# Refining a nanobody against a WRKY domain

The target is a WRKY domain-containing protein from flowering plants (Mesangiospermae), and the sequence used may be just one domain of it. The site combines a strand surface with neighbouring loops and a tail rich in leucine and proline.

Target sequence: MDPGHRISFRARSAVEVIDDGYKWRKYGKKSVKDSPNPRNYYRCSTEGCMVKKRVQRDCEDPSYVITTYDGVHNHLRPGVHLLPPP

Starting nanobody, 125 residues: EVQLVESGGGLVEAGGSLRLSCVASGLRLGYFATAWFRQVPGQEREFVSHISASGGTTYYADSVKGRFTISRDNAKNAMYLQMNELKPDDTAVYYCAASRYPFSIELPSGFYQFWGQGTQVTVSS

Computed backbone of the complex, before any changes:
């Protein structure tokens, strides 16, 4: 897994875990210093995929959720296919 | 093999119009959030416009709002950018991009995995 590939976005959402079309298994939750909102940790459920996701409500405006992805999926989300190579 | 191929760029006088096309092969654009970015040499790619995977949500950078229109034709597997009232500041290489994440929001360029080669747009005064 390439732990150097990390990308994030911040979005307004009533739902803490924004639906990104991938399937996830929660594996952890940690209190975060100076924040009333814990960080939740998820691992991609697809066998062989090492992508992790962390989710936390923004401490300054809890109507926003910060979602961070570590790694790059080796597959597309369910129901989406690339054409086979020639 | 996934390919995104832009076309429709060129030289145009300020105030003019161009329509960019992005034709995809190797994937169906209707399953991907797609966007236009642009880049001036020596600068990072700048977000221009986004259309959600469903096609129900569009978003525009403030600098192009009201002048540019993004659209997609899933039957042709193509995305378009209609550019009106062009200004010299719109001069750039324009890229189409697709993201495996289907979000209905503006995303940083790092969320896009598939990119075209770019098409040059030059706006003269």

Both chains are numbered sequentially, without an antibody numbering scheme. All structures here are predictions, and every effect on binding is computed from them rather than measured.

At the start, the binder's CDR3 sets R100 and Y101 against target Y22 and H73, while its F103, I105, L107 and F111 gather around target F9. CDR1 follows the target's tail from L76 to L83. Each trial modifies the working design, meaning the best so far, and is compared with it.

## Trial 1: G26D and P102L

With G26D in CDR1 and P102L in CDR3, computed binding stays about level. Unlike proline, leucine has a backbone NH, and position 102 now forms a main-chain hydrogen bond with target D20 while resting against G21 and R77. Meanwhile, D26 loses the backbone bond that glycine makes with target L83. A gain and a loss may be cancelling, and neither change is kept.

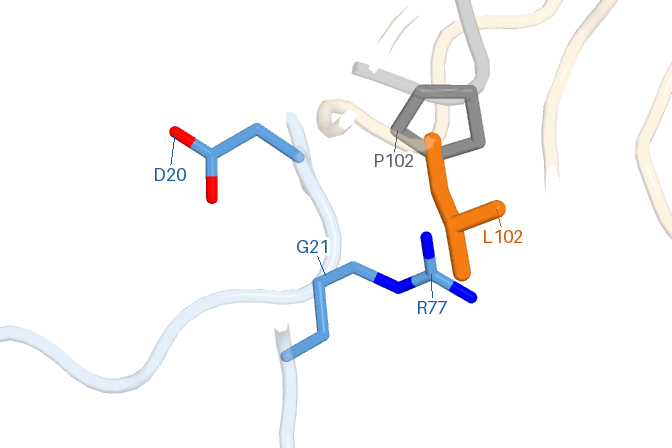
P102L beside target D20, G21 and R77, with the old side chain gray, the new one orange and target residues blue. The close-ups each come from a single predicted structure, whose polar contacts are dashed; only those that persist from model to model count as bonds in the text.

## Trial 2: R100M and P108Y

The CDR3 changes R100M and P108Y send computed binding sharply down. In the working design, R100 lies against target Y22 and H73 and hydrogen-bonds to the backbone of H73 and H75, while P108 only grazes target S8. The variant cannot be placed reliably, so its contacts cannot tell us which change does the damage.

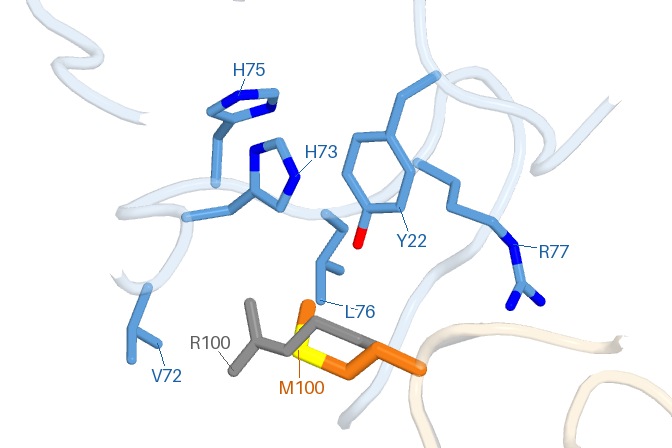
R100M with target Y22, H73, H75 and R77.

## Trial 3: G26R and R100I

Pairing G26R with R100I takes computed binding up. R26 keeps the main-chain bond with target L83, adds a side-chain bond to that residue's backbone, and lies along L82 and P85, although binder V2 leaves L82. I100 gives up arginine's side-chain hydrogen bonds but still covers target Y22 and H73, and its backbone still bonds to R77.

A firmer hold on the tail plausibly helps, with nonpolar packing sufficient at 100, but the effects are not separated here. Both changes enter the working design.

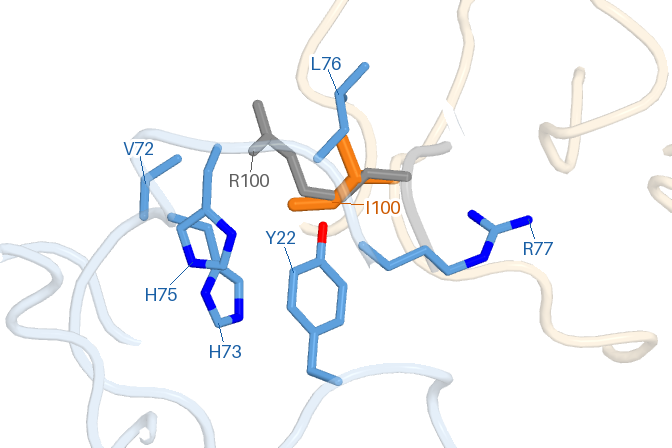
R100I among target Y22, H73, L76 and R77.

## Trial 4: P102A

Computed binding goes up with P102A alone. Alanine stays against target R77 and gains a main-chain hydrogen bond with D20. Nearby, I100 replaces binder F32 on target L76, F103 reaches target Y69, and P108 meets target F9.

Freeing the backbone NH probably lets CDR3 settle more closely. Leucine makes the same bond in trial 1 without a net gain, so its bulk or the accompanying G26D may offset the benefit. A102 is carried forward.

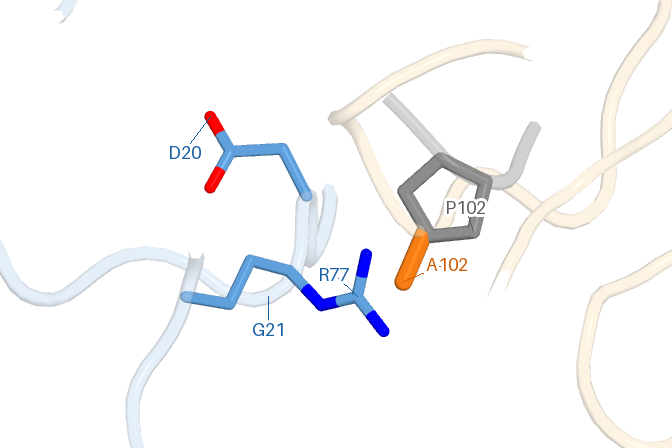
P102A next to target D20, G21 and R77.

## Trial 5: F103H and I105Y

Together, F103H and I105Y bring computed binding down. F103 sits among target F9, I18, D20 and Y69; histidine keeps F9 and D20 and hydrogen-bonds to Y69, but lets go of I18. Tyrosine at 105 extends beyond target F9 to A11 and I18. This largely hydrophobic patch may prefer phenylalanine to the more polar histidine, though the tyrosine could also carry a cost.

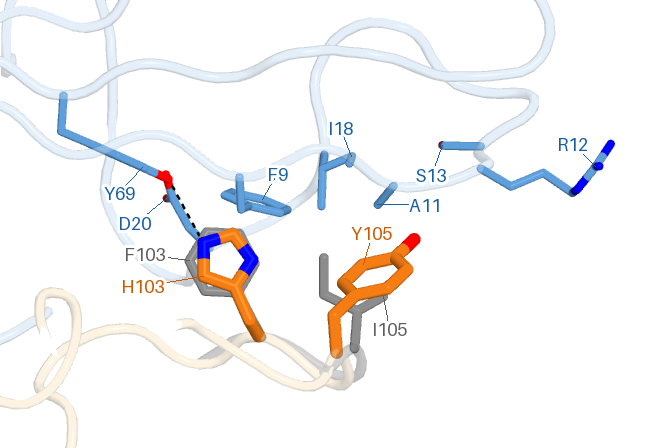
F103H and I105Y with target F9, A11, I18, D20 and Y69.

## Trial 6: S99D and I100V

S99D with I100V drives computed binding far down. Valine, one carbon smaller than isoleucine, retains target Y22 but no longer reaches H73 or L76. S99 only brushes target R77, and aspartate finds no lasting partner there. Lost packing and an unpaired charge are both reasonable suspects.

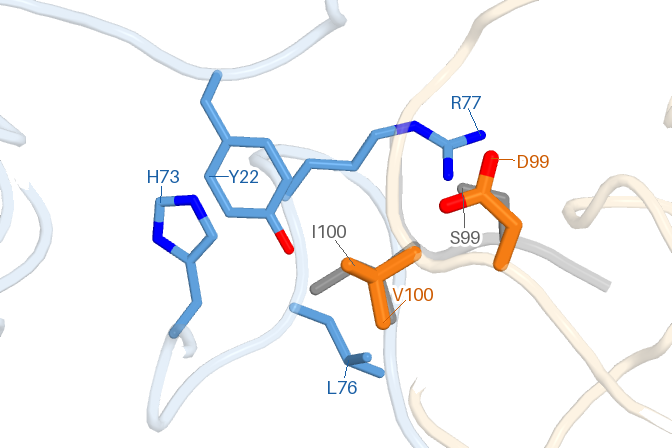
I100V and S99D near target Y22, H73, L76 and R77.

## Trial 7: R28T and Y31L

The CDR1 pair R28T and Y31L leaves computed binding essentially unchanged. Threonine largely gives up arginine's contact with target L83. Leucine does what tyrosine does at 31, touching target V80 and bonding to R77 through its backbone. Neither original side chain appears essential, and the working design stays as it is.

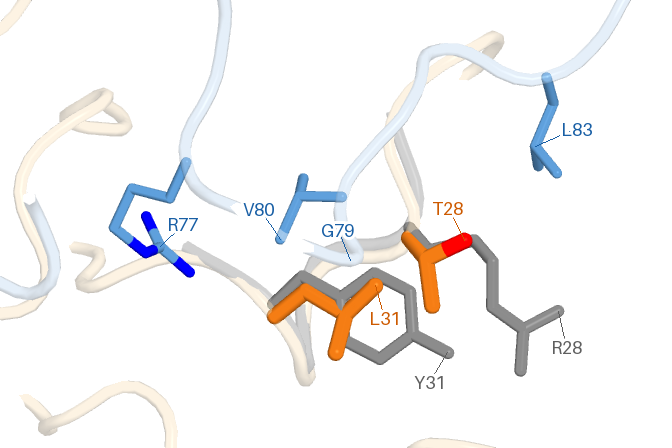
Y31L and R28T alongside target R77, V80 and L83.

## Trial 8: Y101D

On its own, Y101D takes computed binding steeply down. The tyrosine nestles among target D20, Y22, Y69 and H73 and hydrogen-bonds to H73. With aspartate, the prediction yields no dependable arrangement. A likely reason is that the change removes a ring from an aromatic cluster and brings negative charge close to target D20.

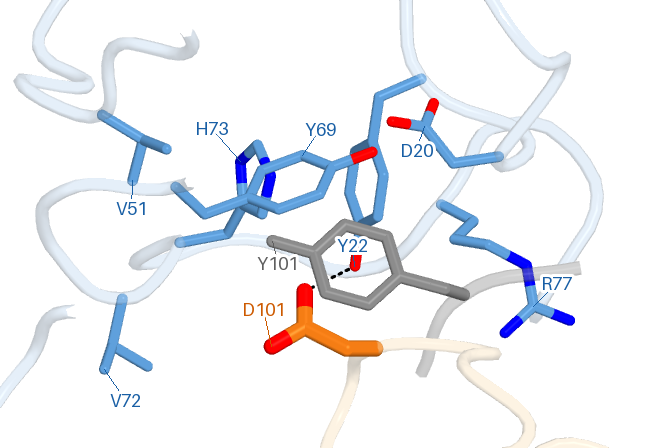
Y101D amid target D20, Y22, Y69 and H73.

## Trial 9: R28K and Y101M

Computed binding goes down when R28K is combined with Y101M. Lysine preserves the contact with target L83, which points suspicion at 101. Methionine still touches target Y22 and Y69 but loses D20 and H73, hydrogen bond included. A flexible hydrophobic chain seems to do only part of tyrosine's job.

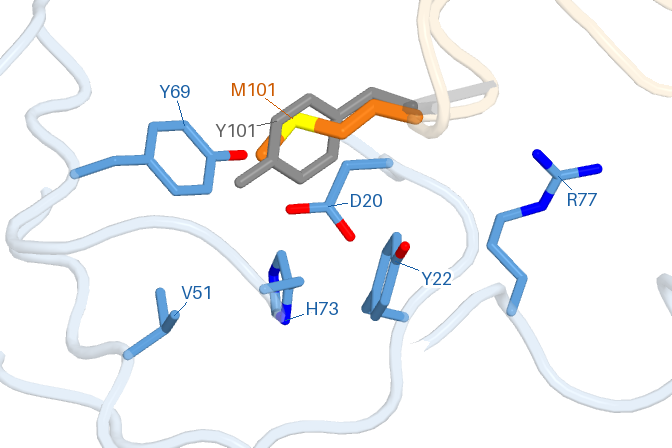
Y101M with target D20, Y22, Y69 and H73.

## Trial 10: R26G and L107A

After R26G and L107A, computed binding is down by a wide margin. Glycine keeps the main-chain bond with target L83, but arginine's side-chain bond and its packing along L83, P84 and P85 disappear. Alanine at 107 falls short of target F9, and binder F103 slips off I18. Separate parts of the interface thin out together, so both may contribute.

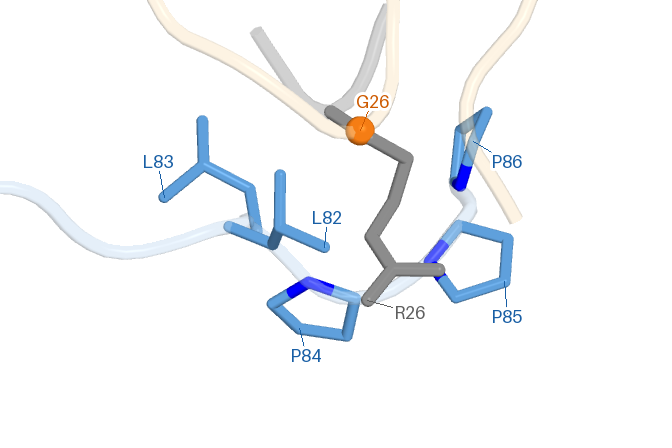
R26G beside the target's tail, L82 to P86.

## Trial 11: R26F and L27D

The adjacent changes R26F and L27D push computed binding a long way down. Phenylalanine leans on target L82, and position 26 loses its hydrogen bonding to L83, even through the main chain. Aspartate at 27, like leucine, only skims L82 and L83. Binder F32 also shifts from target V80 to L82, suggesting that the tail sits differently against CDR1.

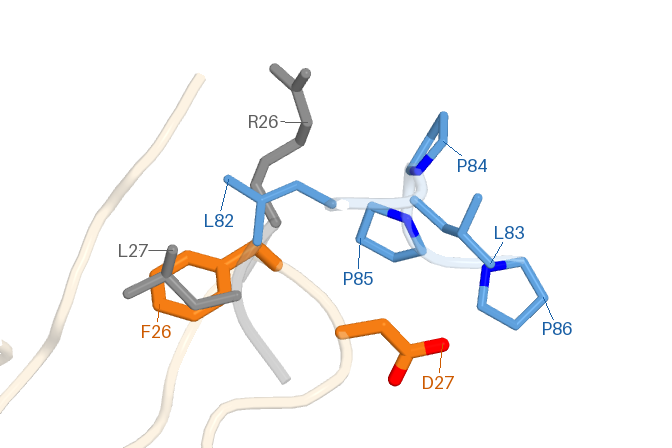
R26F and L27D with target L82 to P86.

## Trial 12: L27D

L27D by itself moves computed binding down. The aspartate actually gains contact, lying against target L82 and L83 and bonding to the L83 backbone. Its neighbour R26, however, loses its own bonds to L83 and trades P84 for P86. The new interaction appears to displace a more valuable one, and the larger drop in trial 11 suggests that R26F adds a further cost.

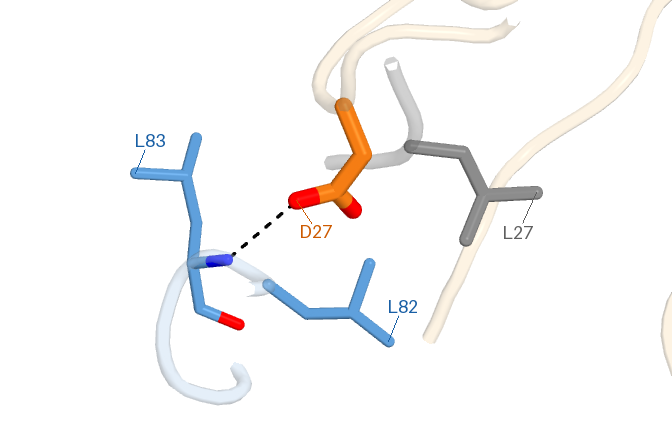
L27D next to target L82 and L83.

## Trial 13: R26S and Y101K

With R26S and Y101K, computed binding goes down heavily. Serine retains only the main-chain bond with target L83. Lysine mimics much of tyrosine's pattern, touching target D20, Y22 and Y69 and hydrogen-bonding to H73, though it no longer packs against that histidine. A charged chain may be a poor substitute among these rings, but the lost arginine could account for much of the fall.

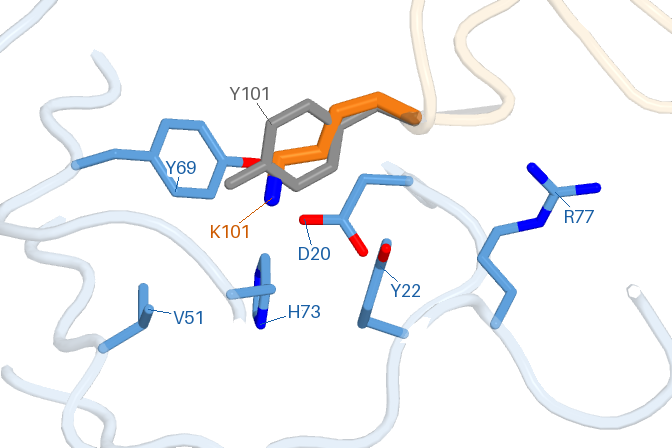
Y101K among target D20, Y22, Y69 and H73.

## Trial 14: I100D and G110V

I100D plus G110V turns computed binding down. Aspartate makes a salt bridge with target R77 and a hydrogen bond with Y22, and valine at 110 closes onto target I7. Against that, position 100 leaves H73, binder Y101 loses D20, and binder L107 and P108 come off F9. The new polar bonds may not repay the lost packing and the cost of stripping water from a carboxylate.

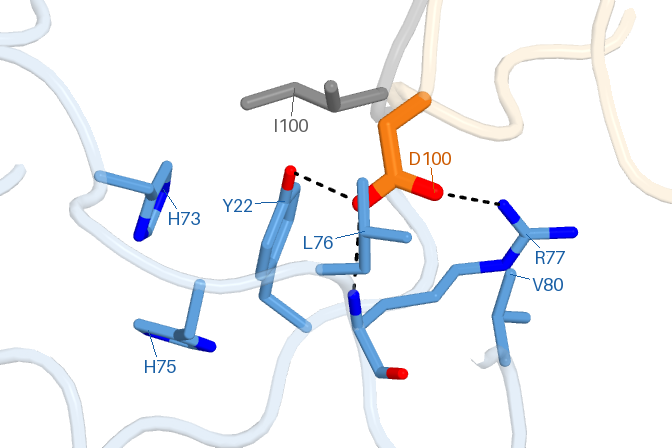
I100D with target Y22, H73, L76 and R77.

## Trial 15: A102K and F103V

Computed binding comes down with A102K and F103V. Lysine keeps the backbone bond to target D20 and adds a salt bridge with D19. Valine still touches F9 and D20 but cannot span to I18 and Y69 as phenylalanine does. As in trial 5, the drop accompanies poorer coverage of this patch, although the lysine's own effect is unknown.

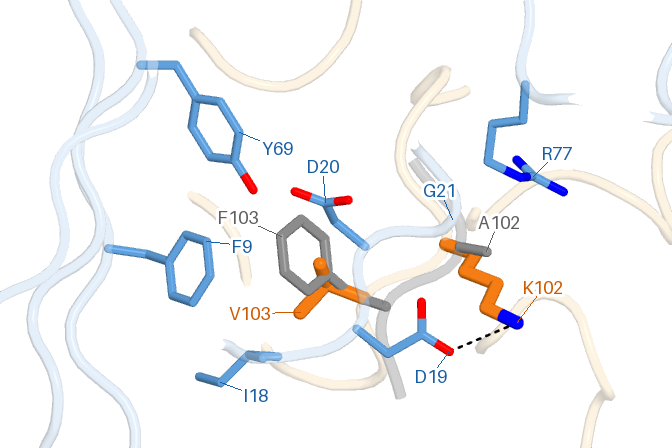
A102K and F103V near target F9, I18, D19, D20 and Y69.

## Trial 16: Y101A

The single change Y101A sends computed binding far down. Alanine scarcely reaches target D20 and Y22, and the contacts with Y69 and H73 are gone. Since no charge is introduced, this is the cleanest evidence that the tyrosine side chain itself supports the modelled interface.

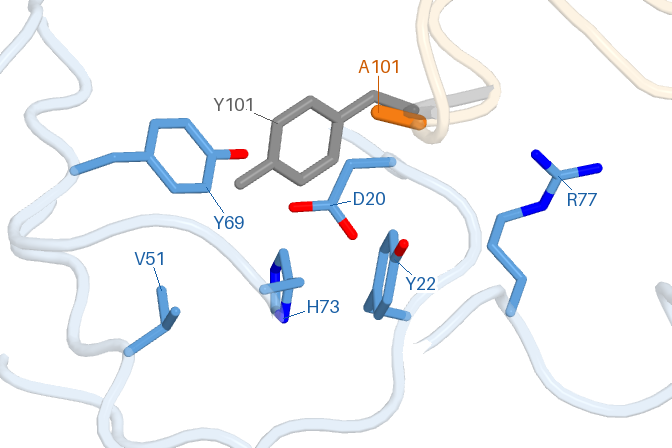
Y101A amid target D20, Y22, Y69 and H73.

## Trial 17: Y31D and G110S

Combining Y31D with G110S moves computed binding up. Aspartate preserves the backbone bond to target R77 and the contact with V80, while serine rests on target I7, which glycine hardly reaches. Elsewhere, binder F103 gains target D19, F32 takes L76 back from I100, and R26 packs less extensively on the tail.

The I7 contact may help, as may negative charge near R77, although no salt bridge appears. Neither change can be credited alone, and both join the working design.

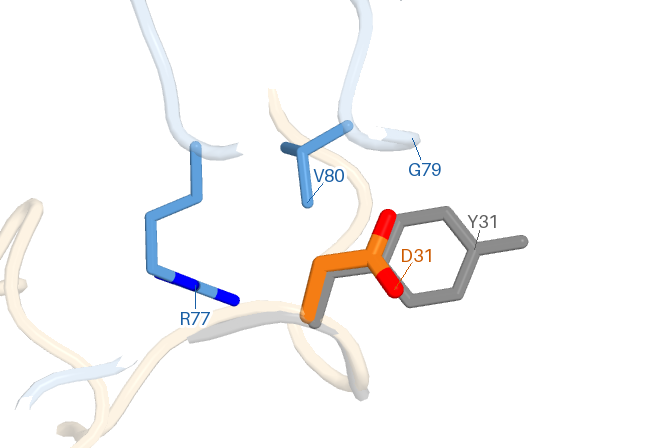
Y31D beside target R77, G79 and V80.

## Trial 18: I100P and S110G

I100P with the reversion S110G takes computed binding down. Proline keeps target Y22 and the backbone bond to R77 but loses H73, as valine and aspartate do at this position. Glycine at 110 withdraws from target I7. Either loss could explain the result.

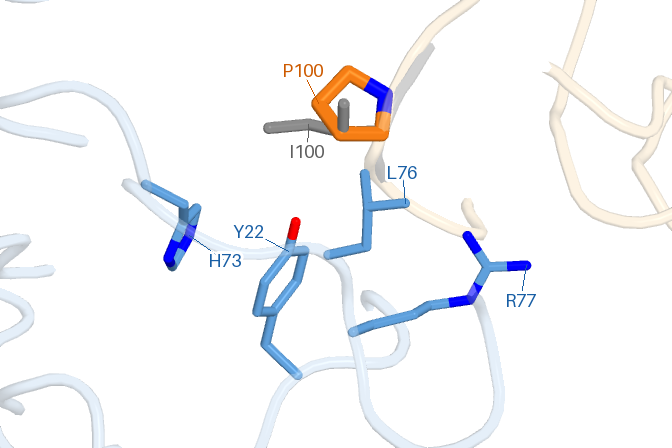
I100P with target Y22, H73, L76 and R77.

## The final design: G26R, Y31D, R100I, P102A and G110S

The best design is that of trial 17, which includes the changes from trials 3 and 4. Its computed binding is far above that of the start, and its interface is predicted with confidence.

Final sequence: EVQLVESGGGLVEAGGSLRLSCVASRLRLGDFATAWFRQVPGQEREFVSHISASGGTTYYADSVKGRFTISRDNAKNAMYLQMNELKPDDTAVYYCAASIYAFSIELPSSFYQFWGQGTQVTVSS

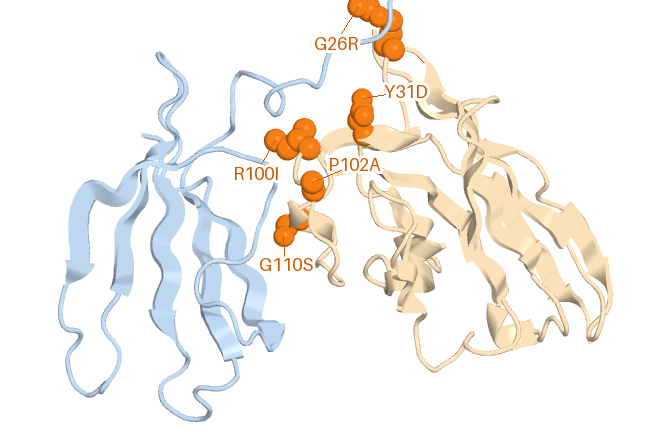
The final complex, with the target pale blue, the binder pale orange and side chains that differ from the start as orange spheres.

## What this target wants from a binder

The predictions favor an aromatic core in CDR3. Tyrosine at 101, set among target D20, Y22, Y69 and H73, is the clearest preference. Phenylalanine at 103 spans target F9, I18 and Y69, with binder I105, L107, P108 and F111 completing the hydrophobic cover of F9. Alanine suits 102, where the backbone bonds to target D20. On the evidence of paired changes, isoleucine suits 100, reaching both Y22 and H73, and serine suits 110, beside I7.

In CDR1, the predictions favor arginine at 26, holding target L83 through both side chain and backbone, with leucine retained at 27. Position 31 keeps its contacts with quite different side chains, and carries aspartate in the best design.

The changes to avoid are those that replace Y101, shrink the hydrophobic side chains at 100, 103 or 107, or disturb R26's hold on the tail. New salt bridges to target D19 or R77 do not rescue computed binding when nearby packing is lost.